Redesigning a minibinder against a bacterial HIT domain-containing protein

The target was a bacterial HIT domain-containing protein: MNCIFCNIEQSRIIDQDAFFFVIRDGYPVTEGHSLFIPYRHALTWFDLTSEEHAALNALLTKQKKLLQEADNTITGFNIGMNCGEDAGQSVMHCHIHLIPRRKGDMEDPKGGVRGVIPHKQKY

The starting binder was: QTLAEYLKENGKMSDEEVKLFIKIVSEVSGRSQEELLKIFQKNTVAALKAIYNFLDYYEGKISLEEFVELLKQILKNQ

The two are predicted to dock like this:
Amino acid sequence: MNCIFCNIEQSRIIDQDAFFFVIRDGYPVTEGHSLFIPYRHALTWFDLTSEEHAALNALLTKQKKLLQEADNTITGFNIGMNCGEDAGQSVMHCHIHLIPRRKGDMEDPKGGVRGVIPHKQKY
Amino acid sequence: QTLAEYLKENGKMSDEEVKLFIKIVSEVSGRSQEELLKIFQKNTVAALKAIYNFLDYYEGKISLEEFVELLKQILKNQ
């Protein structure tokens, strides 16, 4: 077993709570793109405990507020996760994405997360 | 603060869980309780990773071998 989130350099950690730590994504989609990673080596979002789910929600809310306070150009967010290889999970340690969105960051953003299958984004 | 007290406070561990955690983690790392306490106080993320994955092992959710492999990753470069 080799897990890059189990051995993340401490300098990359920008926030934490009782169950999760936060890093910036190494390949950000937008500026401020963040990953929320449980301390426990859980596989997916579905494997989180009730306490972990509650902590995740609180930490996501905190980071949304901090990001918008630091950058008033942030006008939206996508939140998502890849659960399983067929959904594009490549690191087998649960990580939740928070992706800040801004006016004009893509030509036609309508559909949002439907774009996980690109030709299905528009409806 | 002792390592045992740290683990009870931060992991809500029983005396039996603390005893087993210290035995395994000291043996795998080759470090004393005092050294481990300093590492965990300096790096709370590493501490919580070790604690929660140990508890998964203790509850039978992962094997000892799996916990040991995770622990080696958690303590790398510490």
């Amino acid at each position: 077993m080799n897990c890059i989130f189990c051995n993340i350099e401490q300098s990359r950690i920008i926030d934490q709570d009782a169950f999760f730590f936060v890093i910036r994504d190494g390949y950000p989609v937008t500026e401020g793109h963040s990953l929320f990673i449980p301390y426990r080596h859980a596989l997916t979002w579905f494997d989180l405990t009730s306490e972990e789910h509650a902590a995740l929600n609180a930490l996501l809310t905190k980071q949304k507020k901090l990001l918008q306070e630091a950058d008033n150009t942030i006008t939206g967010f996508n939140i998502g996760m890849n659960c399983g290889e067929d959904a594009g999970q490549s690191v087998m340690h649960c990580h939740i994405h928070l992706i800040p969105r801004r006016k004009g960051d893509m030509e036609d953003p309508k559909g949002g997360v439907r774009g996980v299958i690109p030709h299905k984004q528009k409806y | 603060q002792t390592l045992a007290e740290y683990l009870k406070e931060n992991g809500k561990m029983s005396d039996e869980e603390v005893k087993l955690f210290i035995k395994i983690v000291s043996e795998v790392s080759g470090r004393s309780q005092e050294e481990l306490l300093k590492i965990f106080q300096k790096n709370t993320v590493a501490a919580l990773k070790a604690i929660y994955n140990f508890l998964d092992y203790y509850e039978g959710k992962i094997s000892l071998e799996e916990f040991v492999e995770l622990l080696k990753q958690i303590l790398k470069n510490q």

All structures and binding effects described here were computed, and none was measured.

The first design combined D56G and E69N. Binder Asp56, in helix 4, formed a salt bridge with target Arg40, while Glu69, in helix 5, grazed target Met1. This form was predicted to perform far worse than its parent, the starting binder. No reliable binding geometry emerged. Glycine removes the charge pair and tends to weaken helices, although E69N may also have contributed.

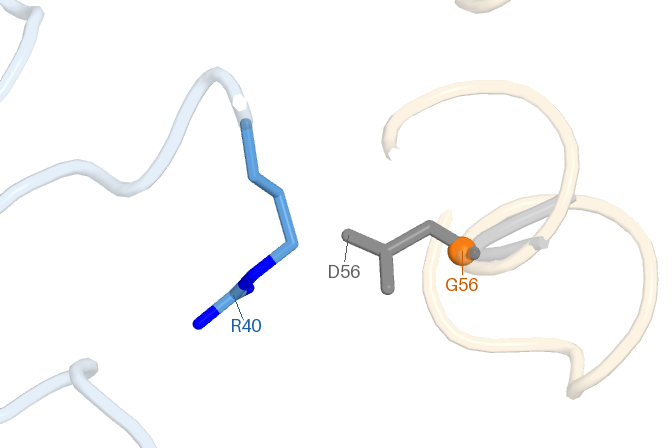
D56G beside target Arg40, with the old side chain gray, the new residue orange and the target blue. Each close-up shows one of several predicted models, with close polar atoms joined by dashes; the text goes by what most predictions agree on, which may be fewer bonds.

The second design paired E59K, at a helix 4 site without lasting target contact, with L70I in helix 5, where leucine rested against target Met1 and His41. The predicted outcome was a gain in binding, and this became the parent. Ile70 kept both partners and Lys59 stayed unengaged, so the contacts did not explain the gain.

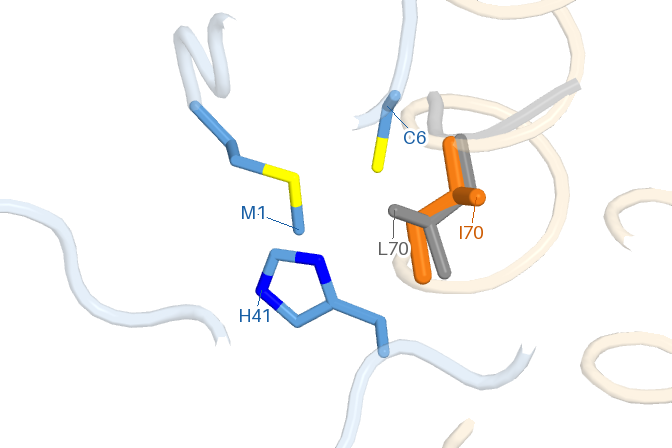
L70I with target Met1, Cys6 and His41.

Next came V45A, Y52F and I70D. In helix 4, binder Val45 touched target Ile13, Phe21 and Tyr39, while binder Tyr52 hydrogen-bonded to the target's Ala18 backbone and lay against its Phe19, Tyr39 and Arg40. Binder Ile70 met target Met1 and His41. Modelled binding dropped sharply. The complex was uncertain, plausibly because the changes together shrank a nonpolar contact, removed a hydroxyl and put charge at a packing site.

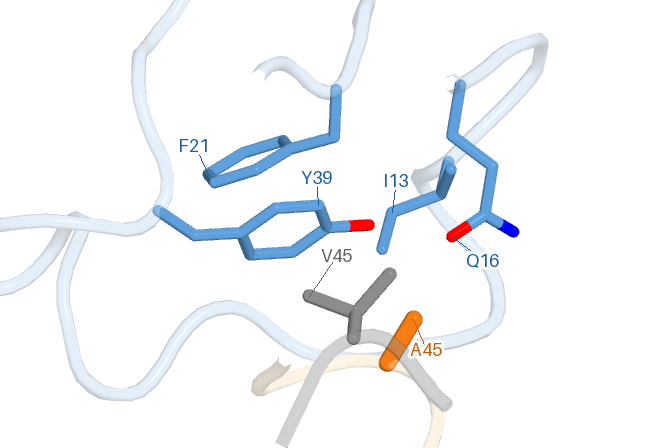
V45A with target Ile13, Gln16, Phe21 and Tyr39.

N43Y, T44H and N53T altered three polar residues. Binder Asn43, in a loop, touched target Gln10, its neighbour Thr44 brushed target Gln16, and binder Asn53 hydrogen-bonded to the target backbone at Tyr39 and His41. The variant showed much poorer predicted binding and could not be placed reliably. Threonine may have been unable to reach that backbone, or the new rings may have crowded the interface.

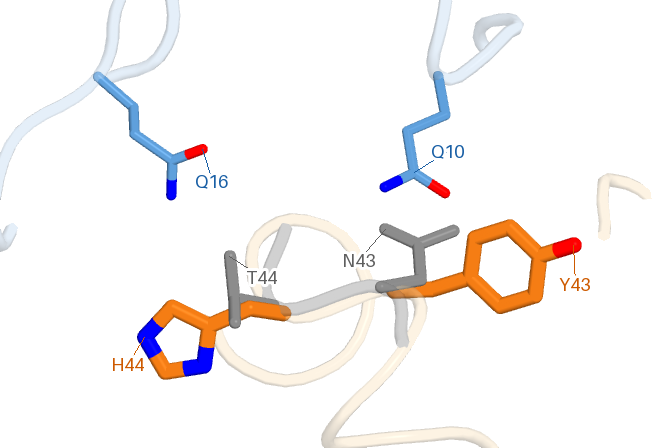
T44H and N43Y laid onto the earlier design's pose, with target Gln10 and Gln16.

Y52W enlarged the binder ring beside target Phe19, and Q73S shortened a helix 5 residue that skimmed the target's N-terminal segment. This form was computed to perform worse than the parent. Trp52 kept the tyrosine's contacts and Ser73 touched only lightly, but binder Lys42 lost its backbone hydrogen bond to target Gln10, and binder Val45 left target Phe21, suggesting a shift in seating.

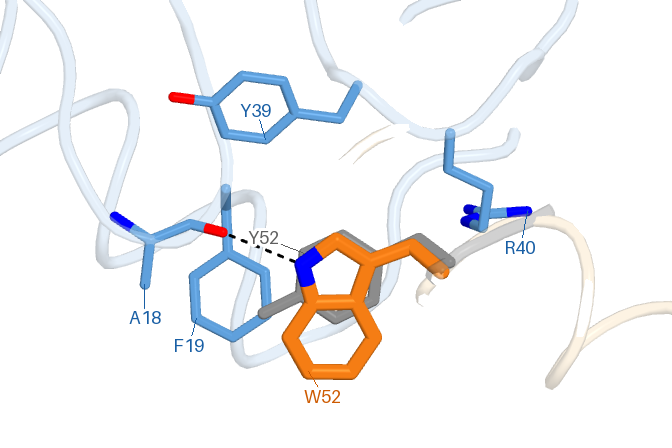
Y52W with target Ala18, Phe19, Tyr39 and Arg40.

S14T and N43P changed two binder loops, where Ser14 had no regular partner and Asn43 touched target Gln10. The result was a predicted gain in binding, and both were carried forward. Thr14 remained unengaged and Pro43 kept the Gln10 contact. The same Lys42 and Val45 contacts disappeared as in the preceding design, but binder Gln73 now touched target Asn2 and hydrogen-bonded to target Asn7. Proline may have helped by stiffening the loop.

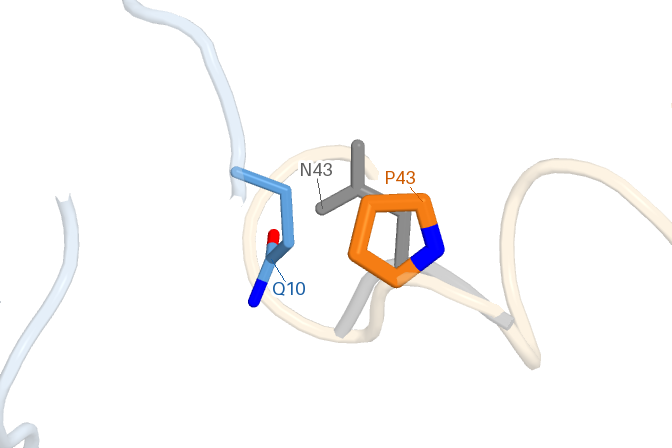
N43P with target Gln10.

P43N restored asparagine beside target Gln10, while L48F replaced a helix 4 leucine lying against target Tyr39. Binding fell steeply in the model. Both new residues kept those partners, and the binder regained contacts with target Gln16 and Phe21, but its Gln73 lost target Asn2 and Asn7. This exchange did not readily explain so large a loss.

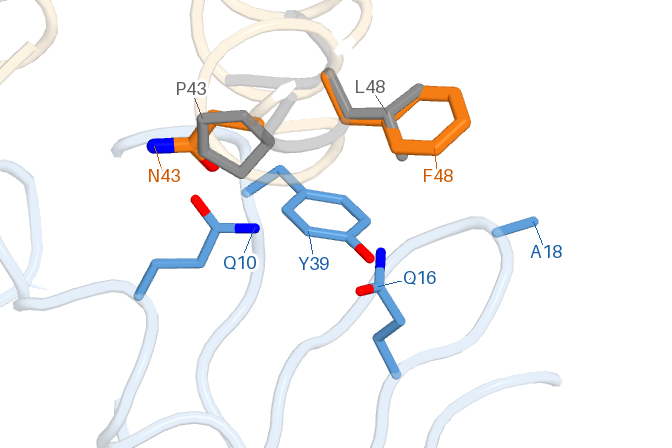
L48F and P43N with target Gln10, Gln16, Ala18 and Tyr39.

Another design joined V45N, K49Y and Q73I. Binder Val45 touched target Ile13 and Tyr39. Binder Lys49, in helix 4, hydrogen-bonded to the target backbone at Phe5 and Cys6, as binder Gln73 did at Met1 and Cys3. The variant showed far poorer computed binding, with no dependable arrangement. Swapping polar and nonpolar character at several sites probably mismatched the surfaces.

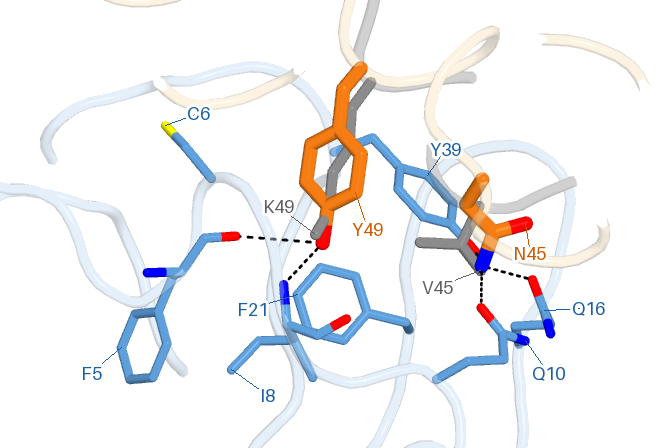
K49Y and V45N with target Phe5, Cys6, Phe21 and Tyr39.

K49Q changed the same lysine, which also lay against target Phe21 and Tyr39, and I70R replaced the isoleucine touching target Met1 and His41. This form was predicted to perform worse than the parent. Gln49 kept the bond to target Phe5, while Arg70 bonded to the target's His41 backbone but left its Met1. Binder Gln73 lost bonds to target Cys3 and Asn7, so the long, charged arginine may have disturbed helix 5.

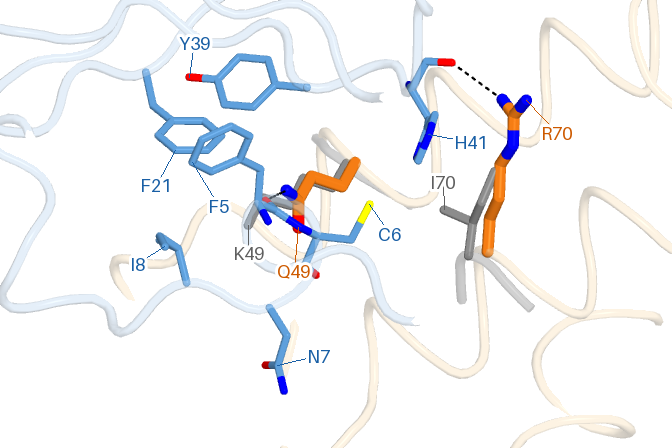
K49Q and I70R with target Phe5, Cys6, Tyr39 and His41.

L48Y and Q73K replaced the binder leucine against target Tyr39 and the glutamine bonded to target Met1, Cys3 and Asn7. The computed outcome was a large loss of binding, without a trustworthy pose. Lysine's side chain cannot accept hydrogen bonds as glutamine's does, though the tyrosine could also have been responsible.

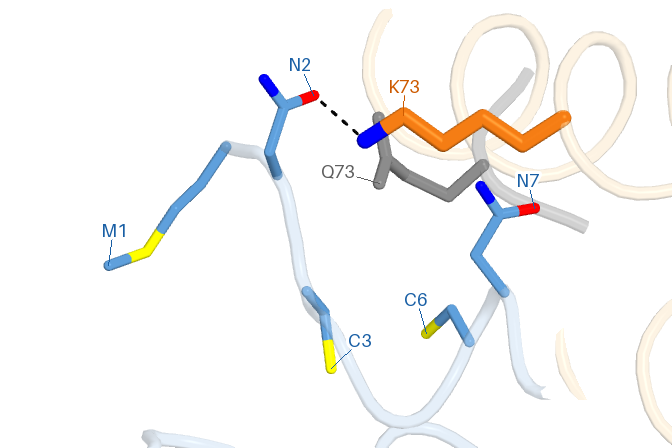
Q73K with target Met1, Asn2, Cys3, Cys6 and Asn7.

Y52R, I70V and Q73I changed the binder's ring against target Phe19 and Arg40, its contact with target His41, and its amide beside target Asn7, respectively. Predicted binding dropped heavily, and the placement was unresolved. Arginine may have repelled target Arg40, compounded by reduced packing and hydrogen bonding from helix 5.

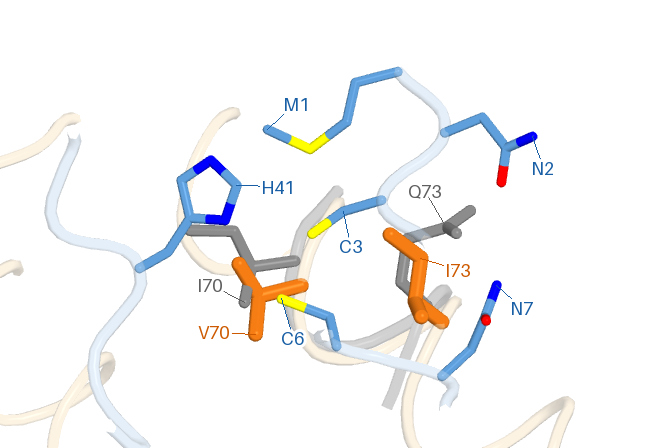
Q73I and I70V laid onto the earlier design's pose, with target Met1, Cys3, Asn7 and His41.

K49Y was then combined with I74F and K76R. Binder Lys49 bonded to target Phe5 and Cys6, Ile74 in helix 5 grazed target Cys6, and Lys76 in the binder's tail touched target Asn7. The variant showed much weaker predicted binding. No convincing complex formed, perhaps because two added rings crowded the area around target Cys6.

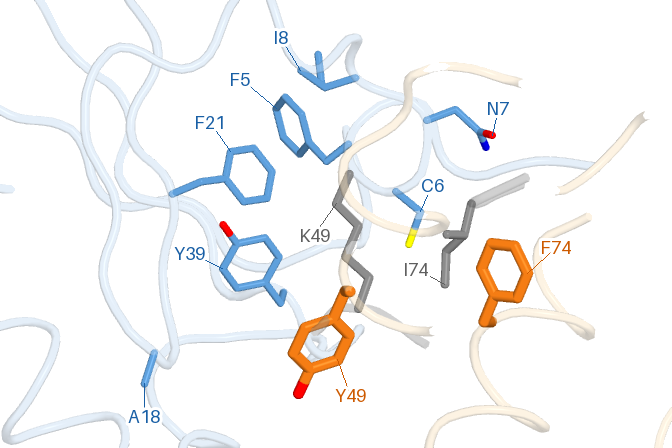
K49Y and I74F with target Phe5, Cys6, Asn7 and Tyr39.

P43N, L48F and K49Q brought together earlier changes at the binder residues facing target Gln10, Tyr39 and the Phe5 backbone, respectively. This form was predicted to perform better than the parent and replaced it. Asn43 and Phe48 kept their partners, and Gln49 bonded to the target's Phe5 backbone while touching its Cys6 and Tyr39. Binder Lys42 and Val45 regained target Gln10 and Phe21, although binder Gln73 lost contacts. Only K49Q separated this design from the much poorer P43N and L48F pair, so glutamine made the difference in this setting. Possibly it shared target Tyr39 with the larger Phe48 more comfortably than lysine could.

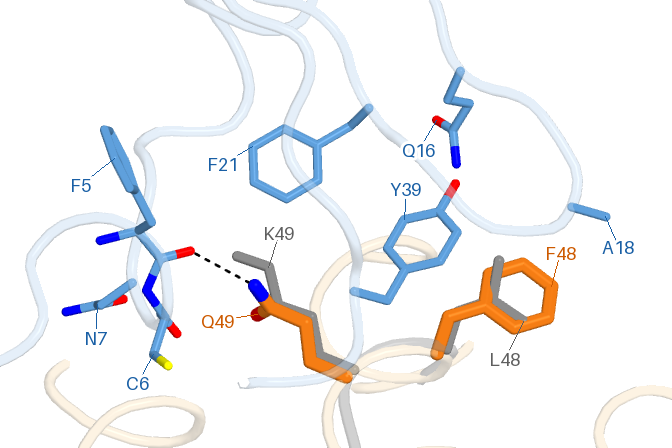
K49Q and L48F with target Phe5, Cys6, Phe21 and Tyr39.

V45A trimmed the binder valine against target Ile13, Phe21 and Tyr39, and Q73V replaced the glutamine bonded to the target's Met1 backbone. The outcome was no real change in predicted binding, and the parent stayed. Ala45 reached only target Tyr39, while Val73 touched target Met1 and Cys6 and bonded through its backbone to target Asn7. Gains and losses may have cancelled.

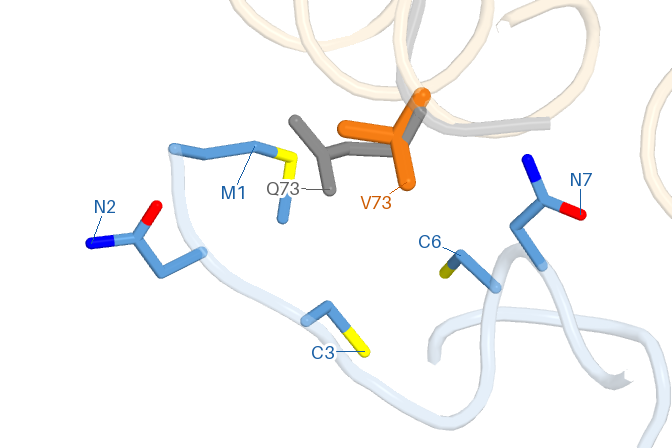
Q73V with target Met1, Asn2, Cys3, Cys6 and Asn7.

N43Q lengthened the binder residue against target Gln10, and Y52L removed the ring spanning target Ala18, Phe19, Tyr39 and Arg40. Modelled binding fell markedly. Gln43 made only glancing contact, and Leu52 lost target Ala18 and Arg40. Leucine's shorter reach and missing hydroxyl offered a likely, though unisolated, cause.

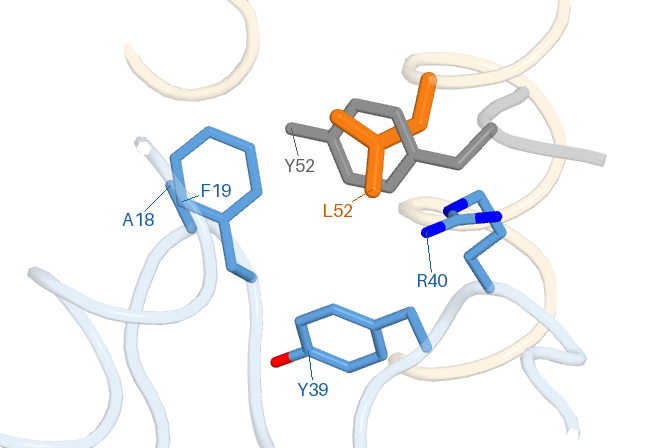
Y52L with target Ala18, Phe19, Tyr39 and Arg40.

K42R, Q49E and K76L followed. Binder Lys42, in helix 3, bonded through its backbone to target Gln10, binder Gln49 bonded to target Phe5, and binder Lys76 brushed target Asn7. The variant showed far poorer computed binding and no settled geometry. Glutamate cannot donate a hydrogen bond to a backbone carbonyl, which may account for part of the loss.

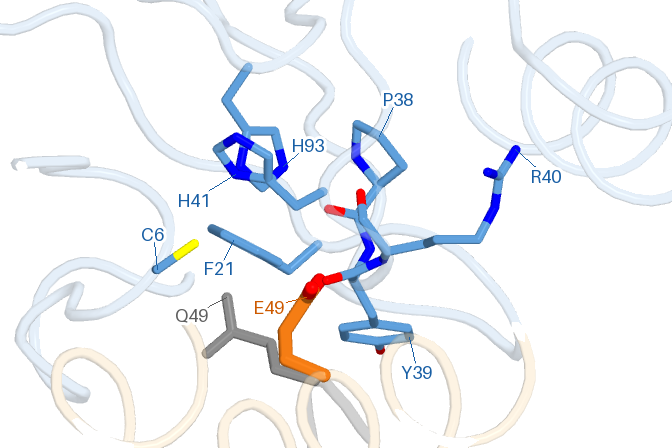
Q49E laid onto the earlier design's pose, with target Cys6, Phe21 and Tyr39.

T44S changed a helix 4 residue lightly touching target Gln16, and I70T replaced the isoleucine against target Met1 and His41. This form was predicted to perform worse than the parent. Ser44 gained a hydrogen bond to target Gln16, but Thr70 only skimmed target Cys6 and His41, suggesting that lost packing outweighed the new bond.

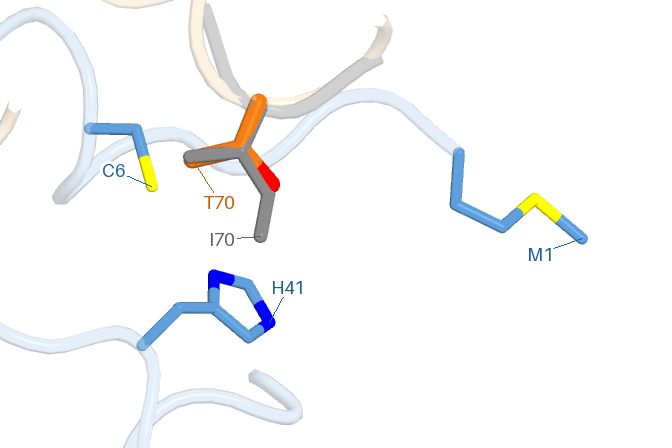
I70T with target Met1, Cys6 and His41.

N43T, V45E and Y52F altered the binder's contacts with target Gln10, the patch around target Phe21, and the target's Ala18 backbone, respectively. The predicted outcome was a large loss of binding, leaving the pose uncertain. Burying glutamate against nonpolar residues was probably costly, as the missing hydroxyl may also have been.

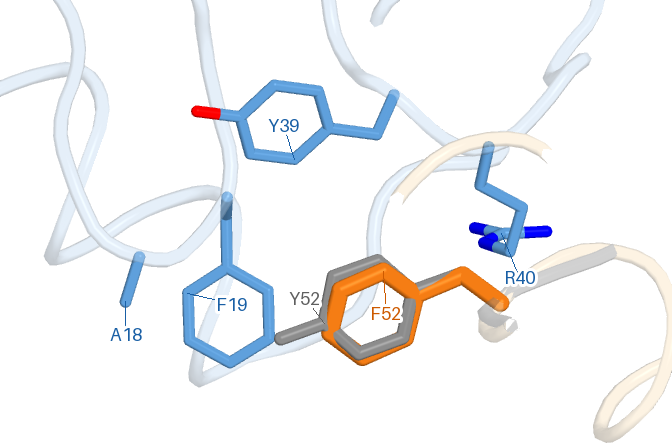
Y52F laid onto the earlier design's pose, with target Ala18, Phe19, Tyr39 and Arg40.

The best design carried S14T, L48F, K49Q, E59K and L70I, had a confidently modelled interface, and was predicted to bind far better than the start: QTLAEYLKENGKMTDEEVKLFIKIVSEVSGRSQEELLKIFQKNTVAAFQAIYNFLDYYKGKISLEEFVEILKQILKNQ

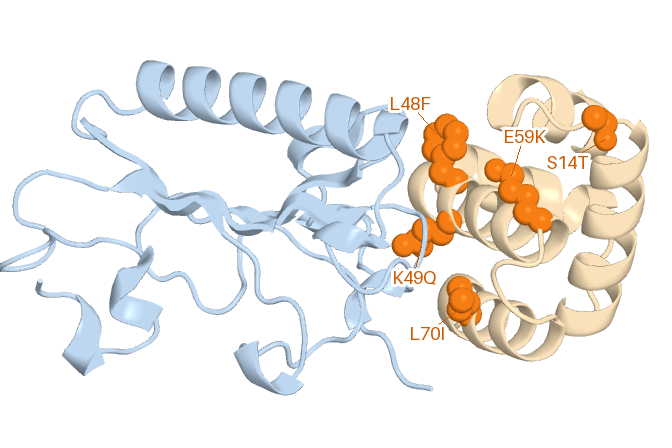
The final complex, with the target pale blue, the binder pale orange and side chains that differ from the start as orange spheres.

The predictions favored an interface carried by binder helix 4, with nonpolar Val45 and Phe48 against target Tyr39, provided that Phe48 came with Gln49. They favored hydrogen bond donors for the target backbone at binder Gln49, Tyr52 and Asn53, and acidic Asp56 opposite target Arg40. Helix 5 supplied nonpolar Ile70 against target Met1 and His41, while binder Lys42 and Asn43 held target Gln10. Binder positions 45 and 73 tolerated alanine and valine as a pair.

The predictions disfavored designs with polar or charged residues at binder positions 45 or 70, tyrosine or glutamate at 49, or any tested replacement of Tyr52, Asn53 or Asp56. Because these changes came in groups, each warning remains an inference, and neighbouring positions are best judged together.